Changing a nanobody's loops against a DUF952 domain-containing protein

The nanobody covered a mixed surface on this DUF952 domain-containing protein. On one side, a helix displayed charged side chains. Beside it lay a largely hydrophobic patch, formed by a second helix, a strand and loops rich in aromatic residues. The structures and binding effects described here all came from computation, and none should be taken as a laboratory result.

Target sequence: MIFHITRMEEWEKATQEGMYTSQHLEKEGFIHCADPHQIIKVANSLFQNQTGLAILAIDPTQVSAEIKYEDLYNVGEDFPHIYGPLNIEAVICVSTFGPENDGTFRLPTRMKELLRD

Starting nanobody: QVQLQESGGGLVQAGGSLTLSCAVSGLTPWIGAVGWFRQAPGKEREFVAAITTAHDRTYYTDSVKGRFTISRDNAKNTVFLQMNSLKPEDTAVYYCAARKALPGGDYSDPNGYDYWGQGTQVTVSS

Here is the predicted structure of the unmutated complex.
Amino acid sequence: MIFHITRMEEWEKATQEGMYTSQHLEKEGFIHCADPHQIIKVANSLFQNQTGLAILAIDPTQVSAEIKYEDLYNVGEDFPHIYGPLNIEAVICVSTFGPENDGTFRLPTRMKELLRD
Amino acid sequence: QVQLQESGGGLVQAGGSLTLSCAVSGLTPWIGAVGWFRQAPGKEREFVAAITTAHDRTYYTDSVKGRFTISRDNAKNTVFLQMNSLKPEDTAVYYCAARKALPGGDYSDPNGYDYWGQGTQVTVSS
Repeated sequence: MIFHITRMEEWEKATQEGMYTSQHLEKEGFIHCADPHQIIKVANSLFQNQTGLAILAIDPTQVSAEIKYEDLYNVGEDFPHIYGPLNIEAVICVSTFGPENDGTFRLPTRMKELLRD
Repeated sequence: QVQLQESGGGLVQAGGSLTLSCAVSGLTPWIGAVGWFRQAPGKEREFVAAITTAHDRTYYTDSVKGRFTISRDNAKNTVFLQMNSLKPEDTAVYYCAARKALPGGDYSDPNGYDYWGQGTQVTVSS
């Protein structure tokens, strides 16, 4: 299972259109994702204090586009990147994703439960 | 701490060329793009060009397409702006800026950039 953080309105648009493309995909050609042990580090490094977000839990075996593990931003570890539009069927859980009072993030309880099995 | 230092500004005649450099130093994890902006007296800061970290994708404002080229030397952590066919309206302070690797967003929006240089003056005489 891999994760992606996006704006809630972009996810809502994707559900109406049947495909998630994001603005980043159109400009850079991929959707940036993270493994379970990486996702909160991504959120705190890039999204601190941001509101209006959603987190997607994605089954990588159901993603139709190619997934590559790469260190594109000099972090020191490889992250999963989806090189194409994300088919909605691959998204197994969606939650609102907001910062705690200190501006940092924690994984939603629903998604912690999915990782246990 | 990301630090940006511009160099290469100066006085040049119309039709001439100039190369600006932006040295990017410090810890640079999560930098997604480096851009050039410019500000003429009495005007708002405007986008010129940007280059992405991931795959060196380039973006230009319409008024500089075909005249300006942005490029990067990863070995030296340096971003360049080659400016050809300069016009008096290109006269401005040029700023280098860097932004975090956020999904989505508009590379032309100065509010999306987290780190800024001090600026270098470019003056194009007629």

Residues are numbered sequentially along each chain, without an antibody numbering scheme. In the starting model, the binder's CDR1 placed W30 in the hydrophobic patch. CDR2 reached from target K27 and E28 across to F30, Y73 and Y83, while CDR3 touched K27, E28, L46, F47 and Y73. Every change below was made in the nanobody, and each mutant was built on, and compared with, the best design so far.

The first mutant, I31->L + R57->E, was strongly disfavored by the calculation and could not be placed reliably on the target. I31 in CDR1 had only grazed target Y73, but R57 in CDR2 had hydrogen bonded to the backbone of target K27 and E28. Glutamate cannot donate those bonds and would bring negative charge near E28. That is a plausible cause, although the two changes were not separated.

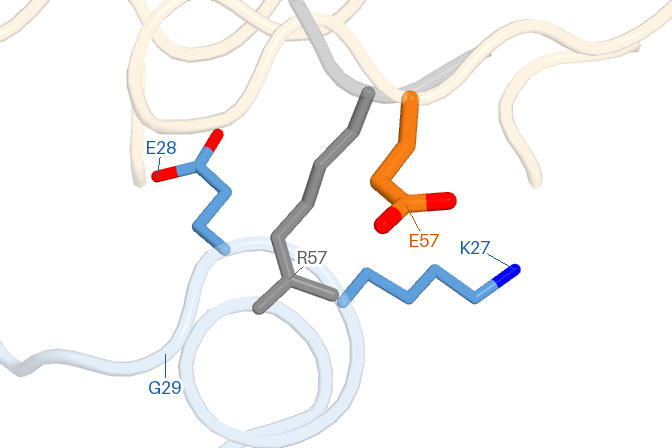
R57->E near target K27, E28 and G29, with the old side chain in gray, the new one in orange and the target's residues in blue. The close-ups each come from a single predicted structure, whose polar contacts are dashed; the text follows the consensus of the predictions, so the two can differ.

A54->L + Y107->Q underperformed badly in silico, leaving the binding mode uncertain. A54 in CDR2 had nestled against target F30, L72 and Y73, where leucine may be too large. Y107 in CDR3 had lain against target K27 and E28 and hydrogen bonded to E28. Glutamine can form hydrogen bonds but lacks the broad ring, so either change could have been responsible.

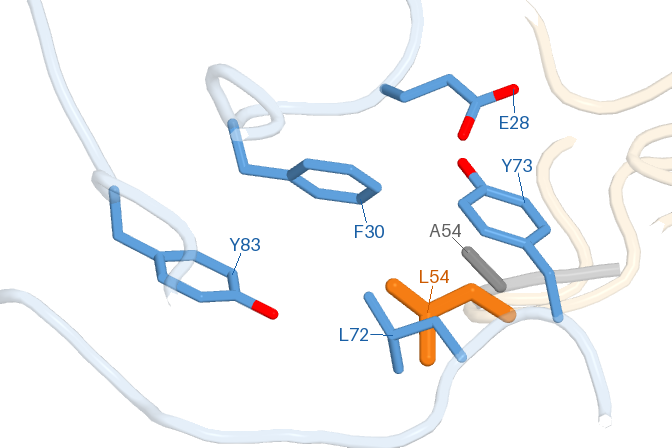
A54->L laid onto the earlier design's pose, with target E28, F30, L72, Y73 and Y83.

With K100->Y, the modelled interaction got much weaker, and no dependable pose emerged. This CDR3 lysine had only brushed target S45 and L46, so lost contacts explained little. A rigid ring may have fitted poorly where a flexible chain could bend away.

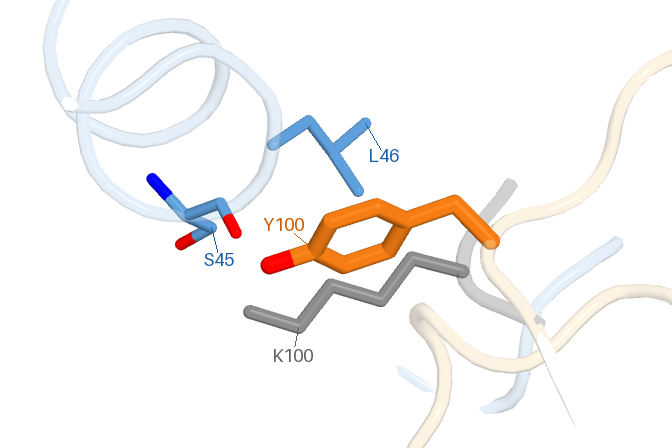
K100->Y laid onto the earlier design's pose, beside target S45 and L46.

D106->M was predicted to impair binding severely. The CDR3 aspartate had formed a salt bridge with target K27, which uncharged methionine cannot make. The mutant had no trustworthy pose, so lost charge pairing and a disturbed loop both remained possible explanations.

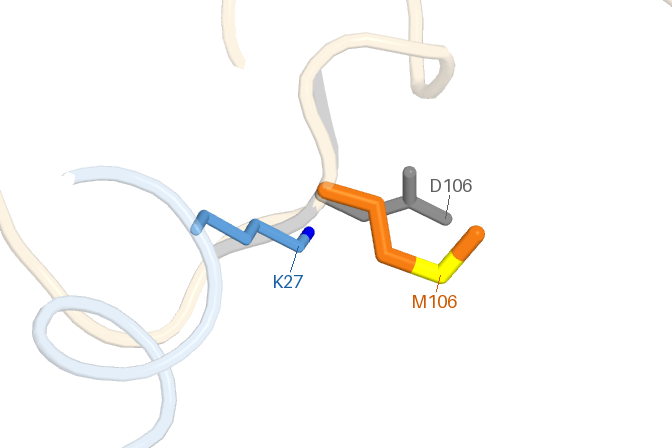
D106->M laid onto the earlier design's pose, next to target K27.

Y59->H + L102->E left predicted binding about the same. In CDR2, Y59 had rested on target K27 and hydrogen bonded to its backbone, whereas histidine made only light contact. In CDR3, L102 had leaned on target L46 and F47, whereas glutamate skimmed H24, L46 and Q50. A new hydrogen bond from binder T28 to target N74 may have offset these losses. Neither change was kept.

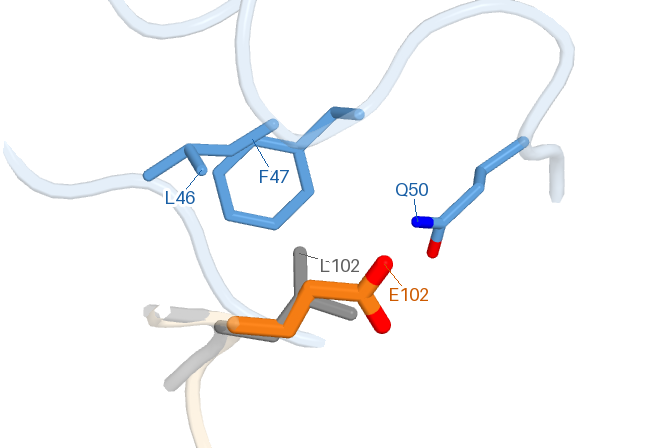
L102->E with target L46, F47 and Q50.

V34->M outperformed the starting nanobody in silico and became the best design so far. Neither side chain at this CDR1 position made steady contact with the target. Elsewhere, binder W30 gained contact with target Y73, and binder R57 lost its hydrogen bond to the E28 backbone. This position usually faces the nanobody's core, so methionine may have altered how the loop was supported.

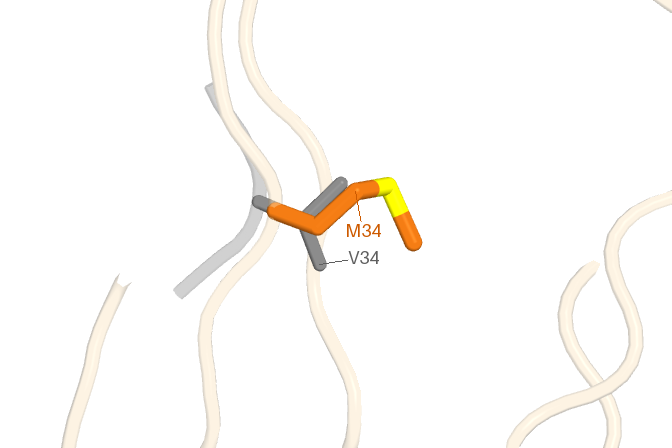
V34->M, with no target residue close enough to be drawn.

W30->H, made on that new background, weakened the modelled interaction sharply and left no convincing pose. The CDR1 tryptophan had contacted target H32, V42, S45, L46, Y73, V75 and F79, and its backbone had hydrogen bonded to that of Y73. Histidine could in principle keep the backbone bond, but its smaller, more polar ring probably could not fill this hydrophobic site.

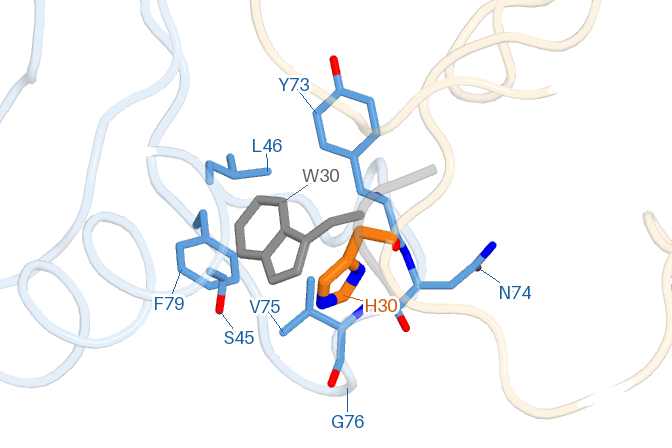
W30->H laid onto the earlier design's pose, among target residues including S45, L46, Y73, V75 and F79.

The calculation heavily disfavored H55->Q + R57->I, and the complex could not be modelled with confidence. In CDR2, H55 had sat against the rings of target F30 and Y83, while R57 had touched K27 and E28 and hydrogen bonded to the K27 backbone. The mutant removed both a ring and a long, charged donor. Both replacements of R57 thus fared poorly, but neither was tested alone.

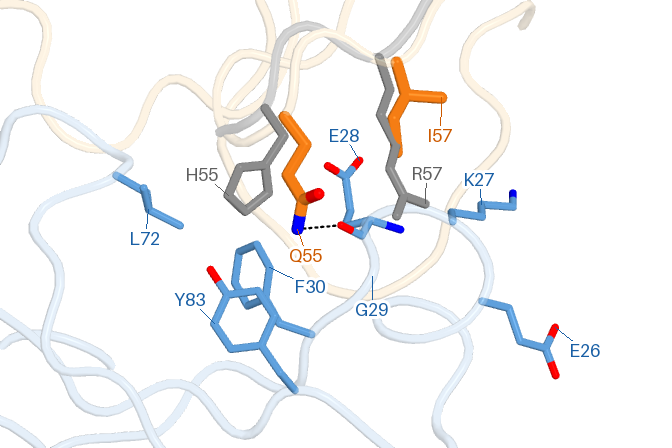
H55->Q + R57->I with target residues including K27, E28, F30 and Y83.

T52->K + P103->G made no clear difference in silico. T52 in CDR2 had simply touched target E28, and lysine added a salt bridge to it and a hydrogen bond to the K27 backbone. Meanwhile, binder R57 and Y59 lost their own bonds to that backbone, and glycine in CDR3 gave up proline's contact with target F47. Binder L102 newly touched target Y73, and the backbone of binder G105 bonded to K27. The gains and losses apparently balanced, and the pair was not carried forward.

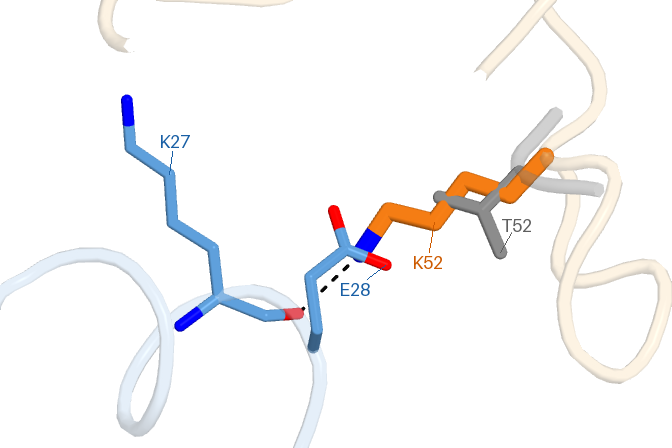
T52->K beside target K27 and E28.

T53->N was predicted to impair binding. The CDR2 threonine had rested against target Y73, while asparagine only grazed L72. Binder W30 and A54 also lost contact with Y73, despite hydrogen bonds gained from binder R57 to the target E28 backbone and from binder G105 to K27. Threonine's compact, partly nonpolar shape seemed to suit the Y73 ring better than an amide did.

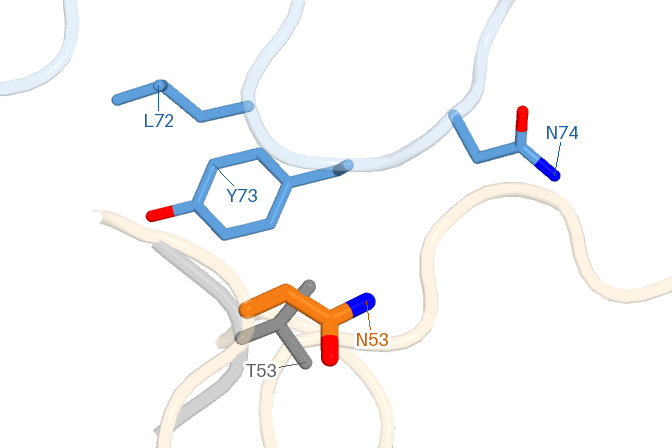
T53->N with target L72, Y73 and N74.

Y59->S fell far below the best design so far in silico, with no reliable placement. Serine was presumably too short to reproduce tyrosine's hydrogen bond to the target K27 backbone. However, earlier mutants had lost that bond at no net cost, including the one with histidine here. The loss of a bulky ring may therefore have mattered more.

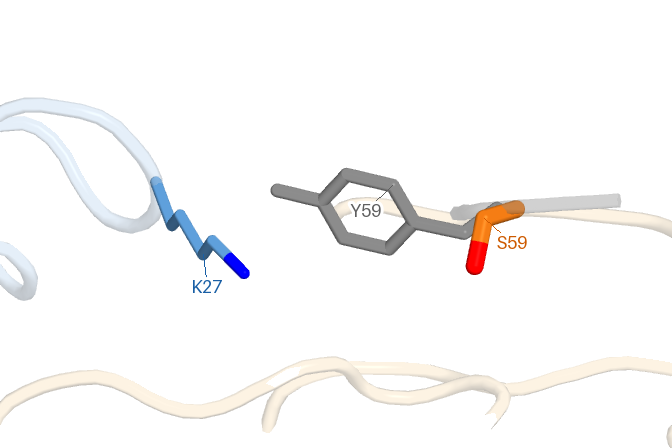
Y59->S near target K27.

The modelled interaction got weaker with A101->G + L102->P in CDR3. Alanine had sat against target Y73, which glycine hardly reached, while proline retained leucine's contact with L46. Binder W30 and T53 lost contact with Y73 too, and T52 lost target E28. Binder K100 gained a hydrogen bond to the target S45 backbone and P103 met E28, suggesting that the loop had shifted at the expense of packing around Y73.

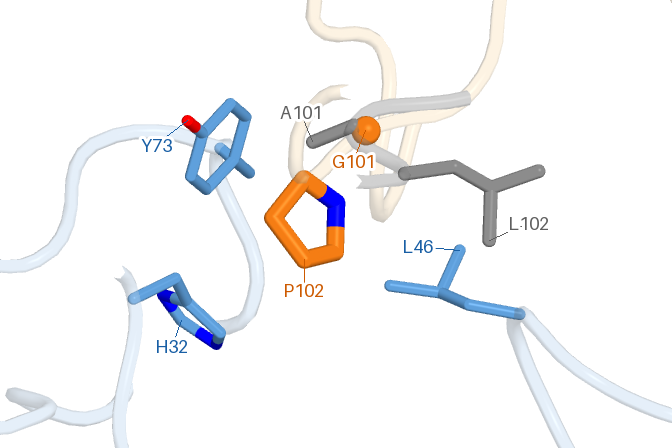
A101->G + L102->P with target H32, L46 and Y73, the old binder laid onto the new pose.

R99->K was favored by the calculation and joined M34 in the best design so far. Both side chains are positively charged, and neither made steady target contact from this CDR3 position. The contacts did not explain the gain.

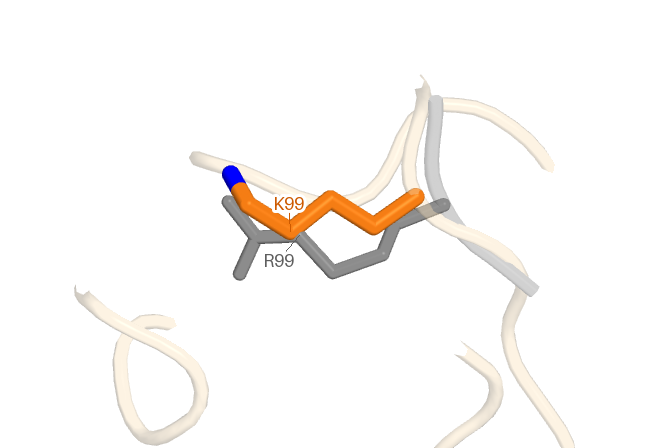
R99->K, with no target residue near enough to be shown.

P29->S + D56->S was predicted to improve binding further, and both changes were kept. In CDR1, proline had lightly touched target Y73, N74 and V75, whereas serine settled against V75. Position 56 in CDR2 made no steady contact before or after. Freeing the backbone beside binder W30 may have helped, as may removing a negative charge, but the credit could not be divided.

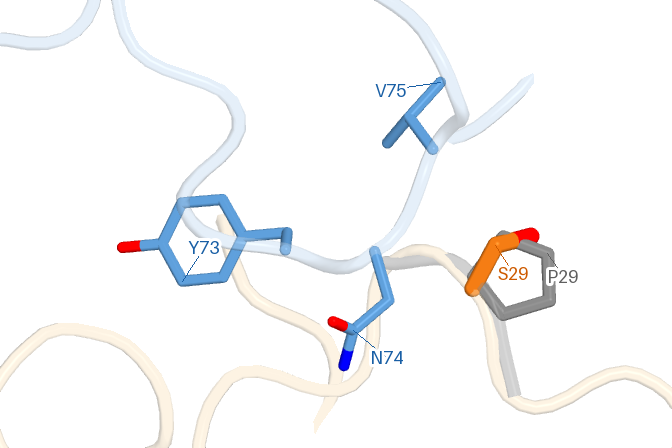
P29->S alongside target Y73, N74 and V75.

S108->D + P110->E left the modelled interaction essentially unchanged and was not kept. Neither CDR3 position had steady target contact in either form, so the added negative charges probably had little to interact with.

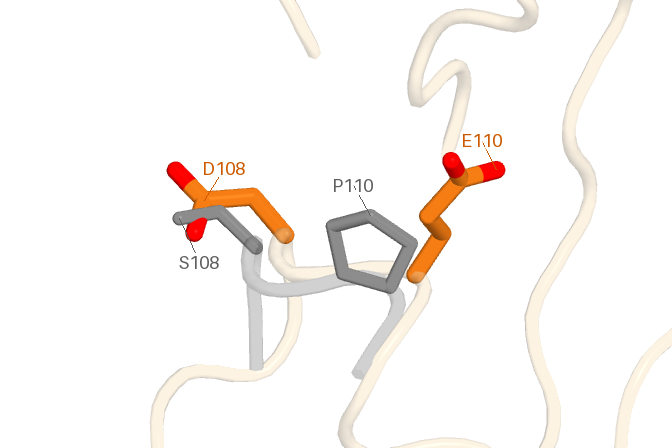
S108->D + P110->E, with no target residue close enough to be drawn.

The best design overall carried P29->S + V34->M + D56->S + R99->K. It far outperformed the starting nanobody in silico and had a confidently predicted interface. Of the four changed residues, only S29 made steady contact with the target.

Final nanobody: QVQLQESGGGLVQAGGSLTLSCAVSGLTSWIGAMGWFRQAPGKEREFVAAITTAHSRTYYTDSVKGRFTISRDNAKNTVFLQMNSLKPEDTAVYYCAAKKALPGGDYSDPNGYDYWGQGTQVTVSS

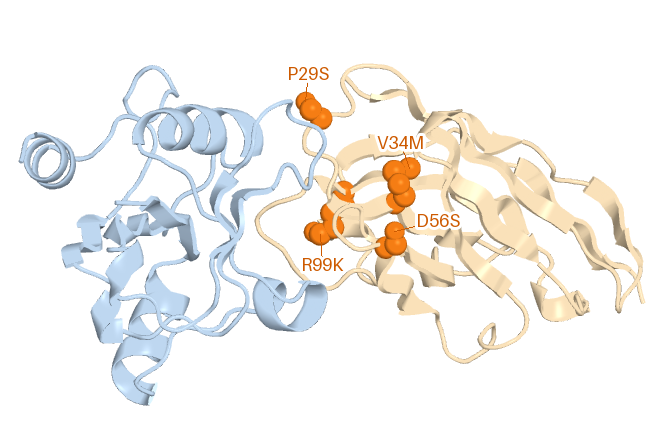
The whole final complex, with the target in pale blue, the binder in pale orange and the side chains that differ from the start as orange spheres.

For this target, the predictions favored a large hydrophobic ring at binder position 30, covering target V42, L46, Y73, V75 and F79. They favored keeping compact side chains around target Y73, most clearly binder T53 and, on evidence from paired changes, A54 and A101. Binder H55 supplied a ring and a hydrogen bond near target F30 and Y83. At target K27 and E28, the preferred arrangement used long or aromatic hydrogen bond donors, namely binder R57, Y59 and Y107, although only Y59 was changed alone. Aspartate was preferred to methionine at binder position 106, even though its salt bridge was not among the final contacts.

The calculations argued against shrinking binder W30, cutting Y59 down to serine, putting tyrosine at position 100 or loosening the packing around target Y73. Extra polar contacts did not by themselves strengthen predicted binding. The favored changes lay at the edge of the interface or away from it, and left its main side chains in place.